# Tuning a minibinder against an antitoxin

A tyrosine stands out from a helix of the target, the antitoxin component of a toxin-antitoxin system, and side chains from separate helices of a 74-residue minibinder converge on it. All structures and outcomes here come from computation, so they are predictions rather than measurements.

Target: MYKKNRNIIQFAYDIEECINEVIEEVNGIEYVEFAADKKLIGYVERQLEKIGEAITQIQKLDKNILLQSYNEISYWENIKGMRNRLIHEYWGTSIEMVYEVSLYELEELLEYIKQVRNNVINTN

Starting binder: PITVFELYDALGEPGREVILAYAQARALSRRGASLPREALDRYIEQAERLLAEASDPRVRAALRAHIALFRSQR

A model of the two together, with the target as the first chain:
Amino acid sequence: MYKKNRNIIQFAYDIEECINEVIEEVNGIEYVEFAADKKLIGYVERQLEKIGEAITQIQKLDKNILLQSYNEISYWENIKGMRNRLIHEYWGTSIEMVYEVSLYELEELLEYIKQVRNNVINTN
Amino acid sequence: PITVFELYDALGEPGREVILAYAQARALSRRGASLPREALDRYIEQAERLLAEASDPRVRAALRAHIALFRSQR
Repeated sequence: MYKKNRNIIQFAYDIEECINEVIEEVNGIEYVEFAADKKLIGYVERQLEKIGEAITQIQKLDKNILLQSYNEISYWENIKGMRNRLIHEYWGTSIEMVYEVSLYELEELLEYIKQVRNNVINTN
Repeated sequence: PITVFELYDALGEPGREVILAYAQARALSRRGASLPREALDRYIEQAERLLAEASDPRVRAALRAHIALFRSQR
């Protein structure tokens, strides 16, 4: 197995860990409760940032591997750029968007990332 | 699937309430609860109005999924 492929596998595991930690902390929590918990908000924001950083690293190692799992570049660019989007939110909806990403997108992202990891493993 | 970011871009402020309601409905569902029926009826109506004006197929598909979840919990 190439060093590149081992590094992709590790970044994928890092993303899976971040996702699972967020899901564990946010599932079953209503928005009013989430919005009142500054520590939880900061923790989730940090995990989303780490996910975007790991996506960037995977793309640097293999520009096409993410597309093999989900074939829409705009999706991956949006996941990668989450932090910048949250900083520039026009309507002041950044906390709502953090909550919504956690409950709307992360389960599907988890499955796509598992596919990336499995695809790299199976080709070696 | 369409991201939350893309959905916000397409729907703007009018979509804000429906997008948040969907996330809350999912959170409540995971513990066996749901939004009040009257709230679900309002969100369905709001989502249907947004759907009537949407032209992007991915946005339309997302709005249909929102409506379907709200109806399933009603």

That tyrosine is the target's Tyr104, met by binder Val4, Tyr22 and His66. Around it lie the target's nonpolar Met97, Val101 and Leu103, mixed with the acidic Glu100, Glu105 and Glu107. The binder covers this surface mainly with helices 1 and 2. Each mutant is built on the running best and compared with it.

## 1. V4N/R30Y

Binder Val4, in helix 1, rests against target Val101, Tyr104 and Glu105, and its backbone hydrogen-bonds to Glu105. Binder Arg30, in helix 2, touches target Asn27 and forms a salt bridge with Glu107. Together, V4N/R30Y leaves a far weaker predicted binder.

No reliable arrangement of the complex emerges. A polar amide among nonpolar neighbours could be responsible, as could the missing charge pair, but this mutant cannot separate them. The starting design remains the running best.

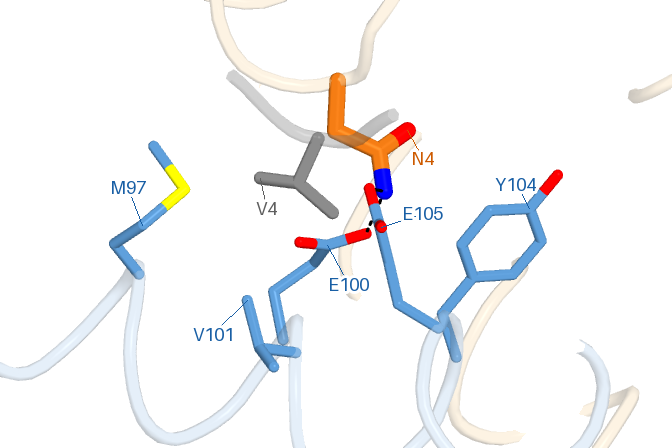
V4N beside target Val101, Tyr104 and Glu105, with the old side chain gray, the new one orange and target residues blue. Throughout, dashed lines are the polar contacts of just the one model drawn; only those that persist from model to model count as bonds in the text.

## 2. R26K

Binder Arg26, in helix 2, hydrogen-bonds to the backbone of target Leu103 and pairs with Glu107. R26K is predicted to leave the binder holding the target more tightly.

Lysine keeps the hydrogen bond, but the salt bridge is absent from this model, as is the hydrogen bond from binder Thr3 to target Asn78. These contacts do not explain the gain. R26K is carried forward.

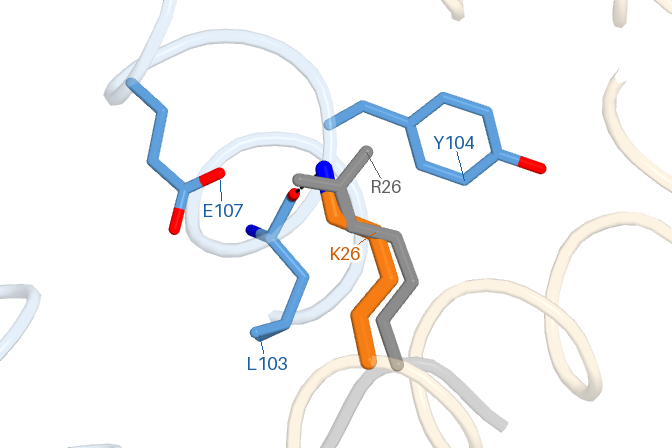
R26K with target Leu103, Tyr104 and Glu107.

## 3. V4L

This change adds a carbon to binder Val4, where it meets target Val101, Tyr104 and Glu105. Against the running best, the V4L mutant is expected to bind far more weakly.

Leucine retains those contacts and also reaches target Glu100. However, binder Phe5 leaves target Val101, and target Tyr104 loses both its contact with binder Ala23 and its hydrogen bond to the backbone of binder Ile19. In this background, the larger side chain probably shifts how the helices sit. Valine stays.

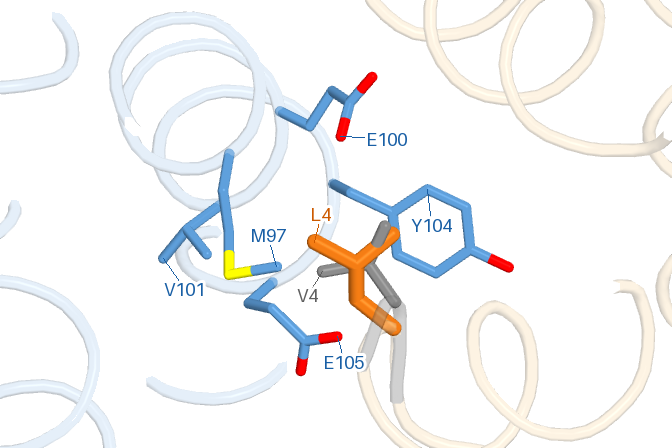
V4L among target Glu100, Val101, Tyr104 and Glu105.

## 4. A23L

Binder Ala23 points from helix 2 toward target Tyr99, Glu100, Leu103 and Tyr104. If I had to sum up the prediction for A23L, it would be much worse.

The mutant cannot be placed on the target with confidence and is dropped. I suspect that the helices approach so closely here that a methyl group fits where leucine cannot.

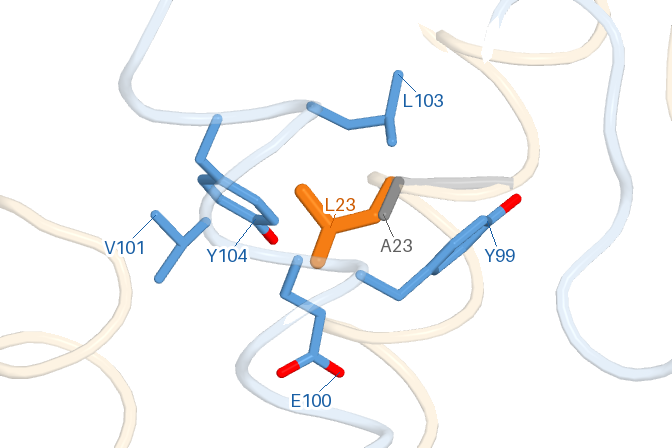
A23L laid onto the earlier design's pose, with target Tyr99, Glu100, Leu103 and Tyr104.

## 5. Y8F

Binder Tyr8, in helix 1, lies against target Met97 and Glu100 and hydrogen-bonds to the latter. Y8F removes only its hydroxyl, and the computed consequence for complex formation is a loss.

Phenylalanine keeps target Met97 and picks up Tyr90, but no longer engages Glu100. A backbone hydrogen bond between binder Ala27 and target Gly28 also disappears. Position 8 seems to benefit from offering the carboxylate a polar partner, and the change is not kept.

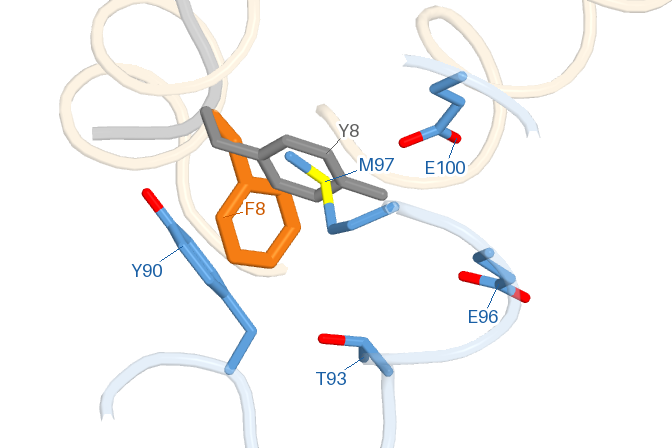
Y8F near target Tyr90, Met97 and Glu100.

## 6. T3R/A23I

Binder Thr3, in the loop before helix 1, touches target Tyr75, Asn78 and Glu105, while binder Ala23 sits among target Tyr99, Glu100, Leu103 and Tyr104. T3R/A23I gives a much weaker binder in the prediction.

There is no dependable model of the complex, and neither change is kept. Crowding at position 23 would agree with A23L, although the arginine may also contribute.

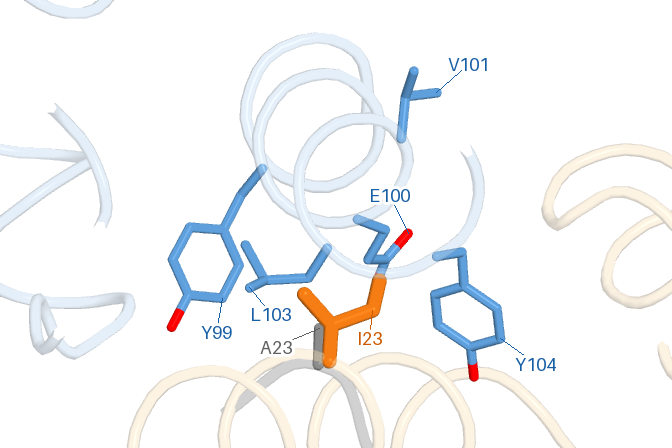
A23I superimposed on the earlier design's pose, with target Tyr99, Glu100, Leu103 and Tyr104.

## 7. V4N

Here asparagine alone replaces binder Val4 against target Val101, Tyr104 and Glu105. As modelled, V4N leaves the binder gripping the target far less tightly.

Again no convincing bound position appears, so this change is damaging even without R30Y. Asparagine is close to valine in size, which suggests that the cost lies in taking its amide out of water without supplying good hydrogen-bond partners. The running best is unchanged.

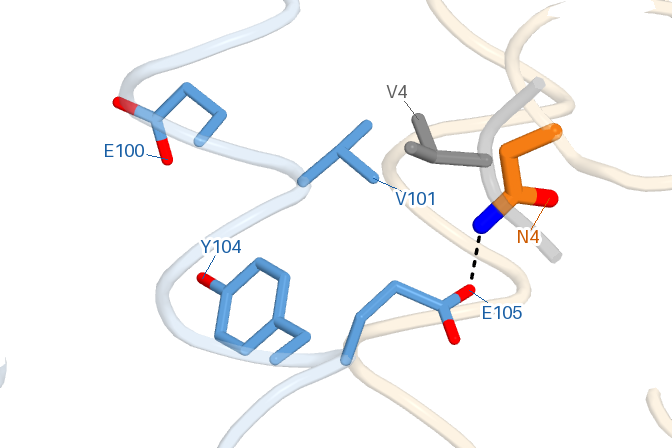
V4N with target Glu100, Val101, Tyr104 and Glu105.

## 8. A27T

Binder Ala27, in helix 2, touches target Leu103, and its backbone hydrogen-bonds to that of Gly28 in a target loop. Compared with the running best, A27T is predicted to bind much more weakly.

Threonine contacts target Gly28 and Ile29 and hydrogen-bonds to Tyr99, but gives up both original interactions. Its branched side chain probably disturbs the close approach of the backbones, and the new bond does not appear to compensate. Alanine stays.

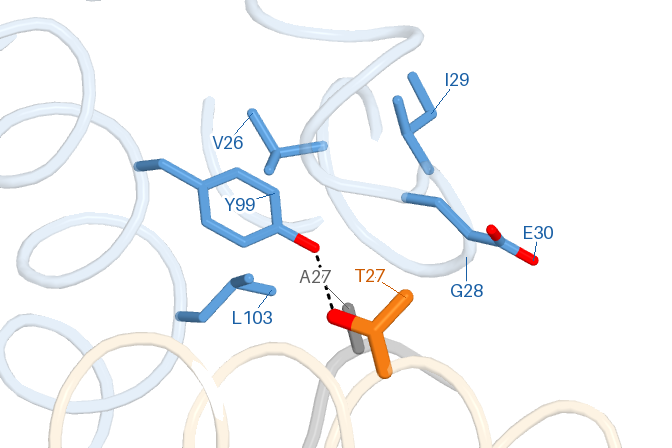
A27T beside target Gly28, Ile29, Tyr99 and Leu103.

## 9. A27E

Glutamate brings length and negative charge to binder Ala27's place beside target Gly28 and Leu103. In short, predicted binding for A27E is far worse.

The binder's placement becomes uncertain, and the change is dropped. A carboxylate is probably hard to fit and to keep hydrated in such a narrow space.

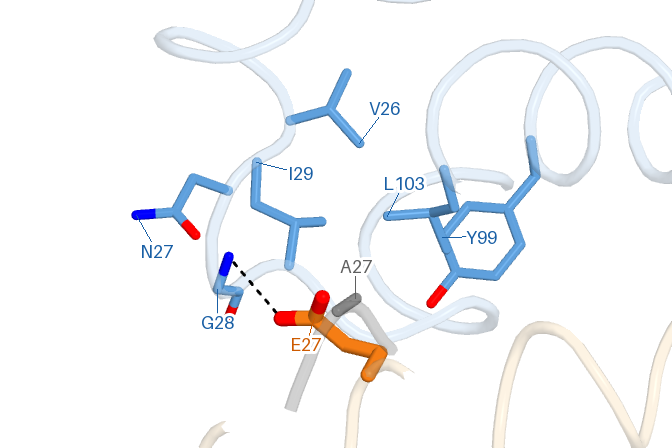
A27E with target Val26, Gly28, Ile29 and Leu103.

## 10. A27K

Lysine puts a flexible, positive side chain where binder Ala27 meets target Gly28 and Leu103. For complex formation, A27K means a large predicted loss.

This mutant also lacks a trustworthy bound structure and is set aside. Since both charges fare badly, size is the likelier common problem.

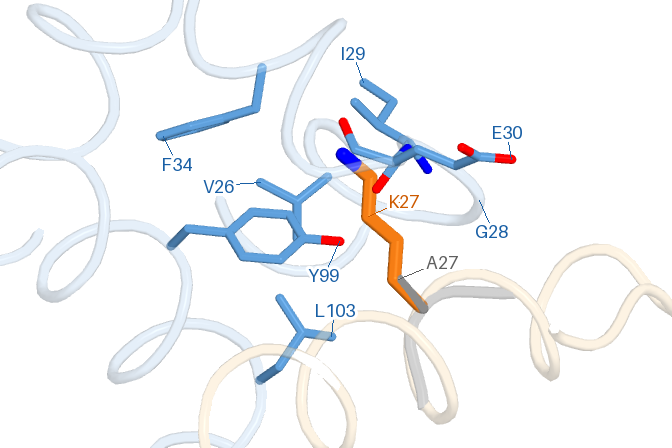
A27K laid onto the earlier design's pose, with target Gly28, Ile29, Phe34, Tyr99 and Leu103.

## 11. A27W

Tryptophan substitutes a broad aromatic ring system for the methyl of binder Ala27, next to target Leu103 and Gly28. A27W leaves what is expected to be a far weaker binder.

The modelling settles on no clear complex. Uncharged bulk apparently fits no better than charged bulk, and the running best keeps alanine.

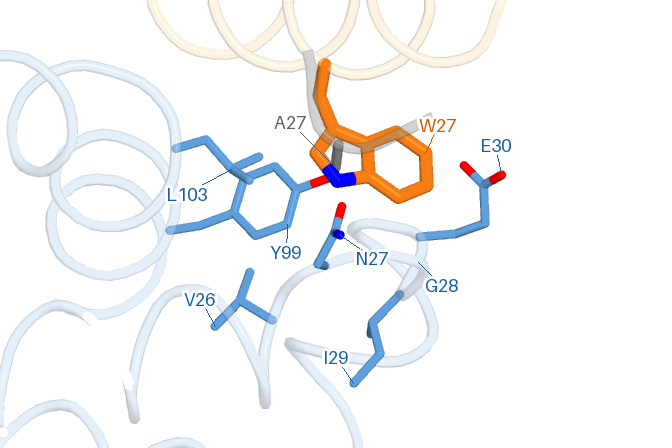
A27W near target Gly28, Ile29, Tyr99 and Leu103.

## 12. T3W

Binder Thr3 contacts target Tyr75, Asn78 and Glu105 from the N-terminal loop. T3W is predicted to leave the binder holding on about as tightly as before.

Tryptophan keeps target Asn78 and Glu105 and trades Tyr75 for Ile79 and Met82. Meanwhile, binder Pro1 loses target Glu108 and Tyr112, and binder Leu20 stops packing against target Glu100. There seems to be room for the ring, with gains and losses roughly cancelling. Threonine is retained.

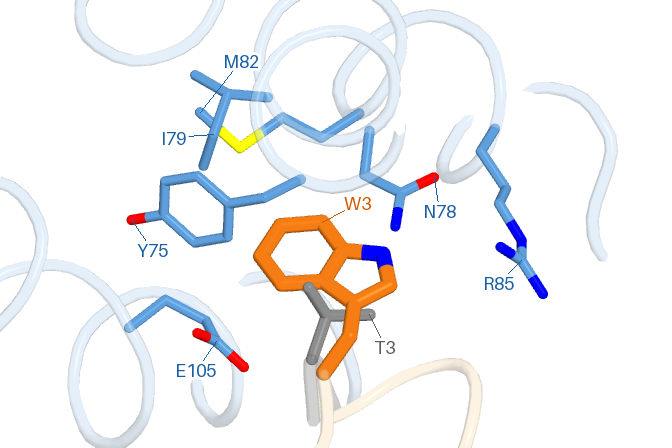
T3W with target Tyr75, Asn78, Ile79, Met82 and Glu105.

## 13. L7A

Binder Leu7, in helix 1, only grazes target Tyr104. Set against the running best, L7A binds far more weakly in the calculation.

Alanine makes no consistent target contact. Binder Thr3 regains its hydrogen bond to target Asn78 and binder Val4 reaches target Glu100, but the contacts that binder Phe5, Ile19 and Ala23 lose with V4L vanish here too. Leucine may brace the surrounding interface, a role its slight direct contact would hide. It stays in place.

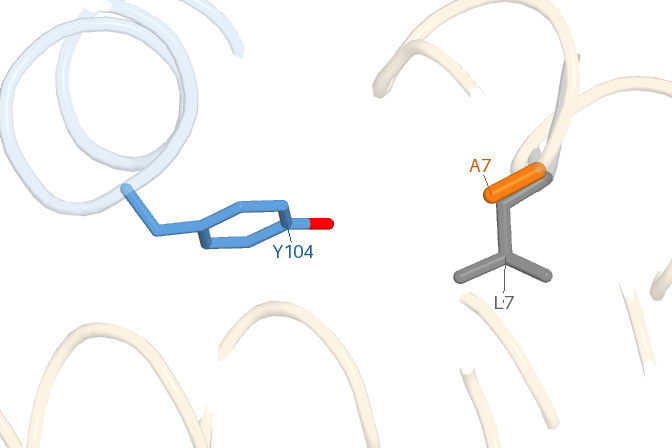
L7A beside target Tyr104.

## 14. A27R

Arginine introduces a long chain and a guanidinium group where binder Ala27 adjoins target Gly28 and Leu103. My summary of the A27R prediction would be much worse.

No credible docked arrangement results, and the change is discarded. Every larger residue tried here fares poorly whatever its chemistry, which points to a lack of space.

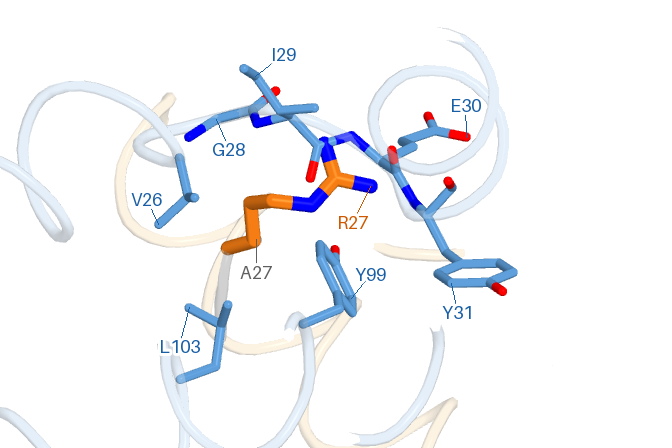
A27R overlaid on the earlier design's pose, with target Gly28, Glu30, Tyr99 and Leu103.

## 15. H66F

Binder His66 reaches from helix 4 to lie against target Tyr104 and hydrogen-bond with it. The computed effect of H66F on complex formation is a gain.

Phenylalanine keeps the packing without the hydrogen bond. Target Tyr104 now also packs against binder Leu7 and bonds to the backbone of binder Ile2 instead of Ile19. Binder Val4 gains target Glu100, while binder Phe5 loses target Val101 and binder Arg16 loses its salt bridge to target Glu96. A more hydrophobic enclosure for the tyrosine plausibly outweighs those losses. H66F joins R26K in the running best.

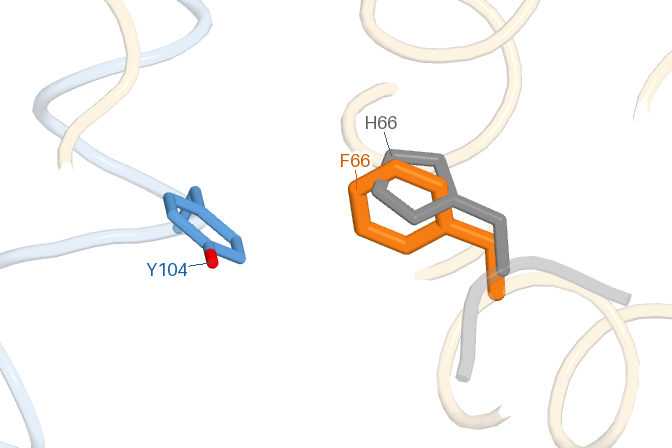
H66F with target Tyr104.

## 16. V4L/Y8R

Binder Val4 now touches target Glu100, Val101, Tyr104 and Glu105, while binder Tyr8 rests on target Met97 and hydrogen-bonds to Glu100. V4L/Y8R leaves a stronger predicted binder.

Arginine keeps the contact with target Met97 and forms a salt bridge with Glu100. Leucine stops packing against target Glu105 but preserves the backbone hydrogen bond to it. Binder Phe5 and Arg16 recover target Val101 and Glu96, respectively, and binder Lys26 settles against target Leu103. Packing is lost between binder Pro1 and target Tyr75, and between binder Leu20 and target Glu100.

V4L alone fares badly in the earlier background, so its effect appears to depend on its neighbours. Arginine at 8, phenylalanine at 66 or both may help accommodate it, or the arginine may simply outweigh its cost. Neither change can be credited separately, and both are carried forward.

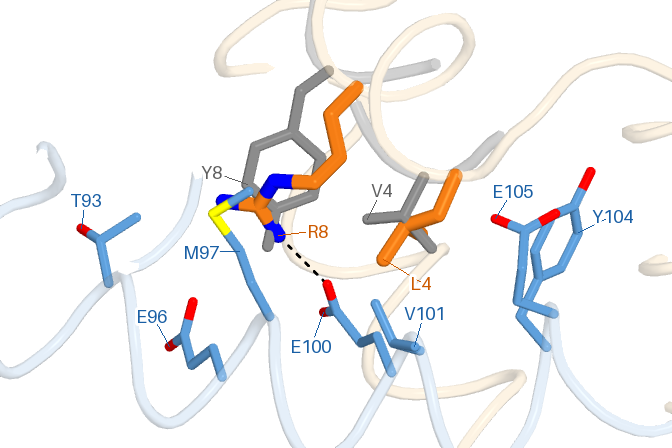
V4L/Y8R with target Met97, Glu100, Val101, Tyr104 and Glu105.

## 17. L20D/R30P

In helix 2, binder Leu20 lies against target Tyr31 and Tyr99, with a backbone hydrogen bond to Glu100. Binder Arg30 touches target Asn27 and pairs with Glu107. Relative to the running best, L20D/R30P is expected to bind far more weakly.

The complex cannot be modelled with confidence. Aspartate puts negative charge into an aromatic contact near acidic residues, while proline removes a salt bridge and tends to disrupt helices. Either could be responsible, and neither is kept.

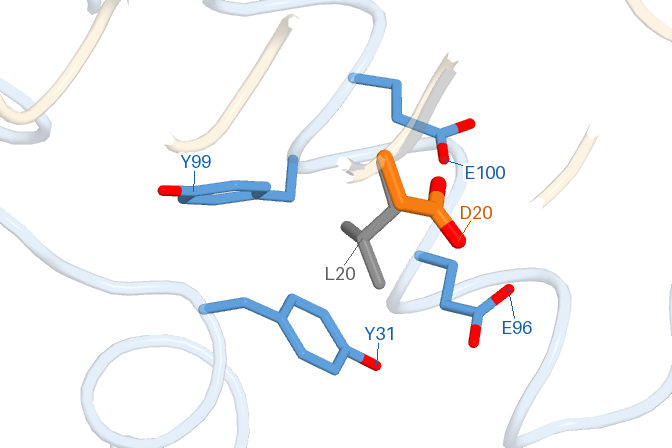
L20D laid onto the earlier design's pose, with target Tyr31, Glu96, Tyr99 and Glu100.

## 18. T3N

Asparagine places an amide where binder Thr3 touches target Tyr75, Asn78 and Glu105. As modelled, T3N leaves the binder attached about as tightly.

The new residue hydrogen-bonds to target Asn78 and Glu105 but loses Tyr75, and binder Phe5 loses target Leu86. The added bonds may do little more than replace bonds to water. The running best keeps threonine.

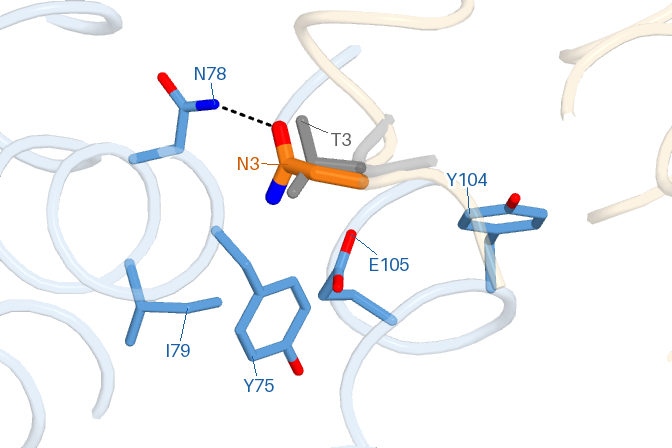
T3N beside target Tyr75, Asn78 and Glu105.

## What this target wants from a binder

The best design overall is mutant 16, carrying V4L/Y8R/R26K/H66F. It is predicted to bind far better than the start, with a confidently modelled interface.

Final binder: PITLFELRDALGEPGREVILAYAQAKALSRRGASLPREALDRYIEQAERLLAEASDPRVRAALRAFIALFRSQR

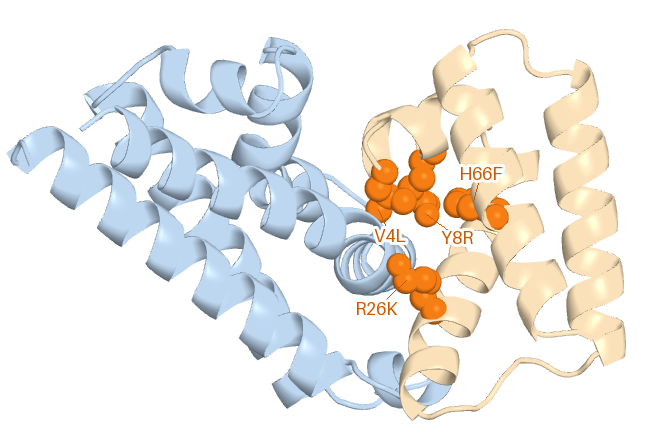
The whole final complex, with the target pale blue, the binder pale orange and side chains that differ from the start as orange spheres.

The predictions favor a nonpolar enclosure for target Tyr104, built from binder Leu4, Leu7, Tyr22 and Phe66. Position 4 suits an aliphatic side chain, with leucine succeeding only alongside Arg8 and Phe66. Asparagine there is strongly disfavored, as is trimming Leu7 to alanine.

They also favor a hydrogen-bond donor or positive charge at binder position 8, facing target Glu100, and lysine over arginine at binder position 26. Binder Phe5 and Leu20 provide further packing, and Arg30 pairs with target Glu107, although no mutant tests these individually. Binder position 3 accepts threonine, tryptophan or asparagine with little predicted difference.

Where helix 2 runs close to target Leu103 and the Gly28 loop, the predictions favor alanine at binder positions 23 and 27. Added bulk is the thing to avoid there, since every larger side chain tried comes with a large loss in predicted binding.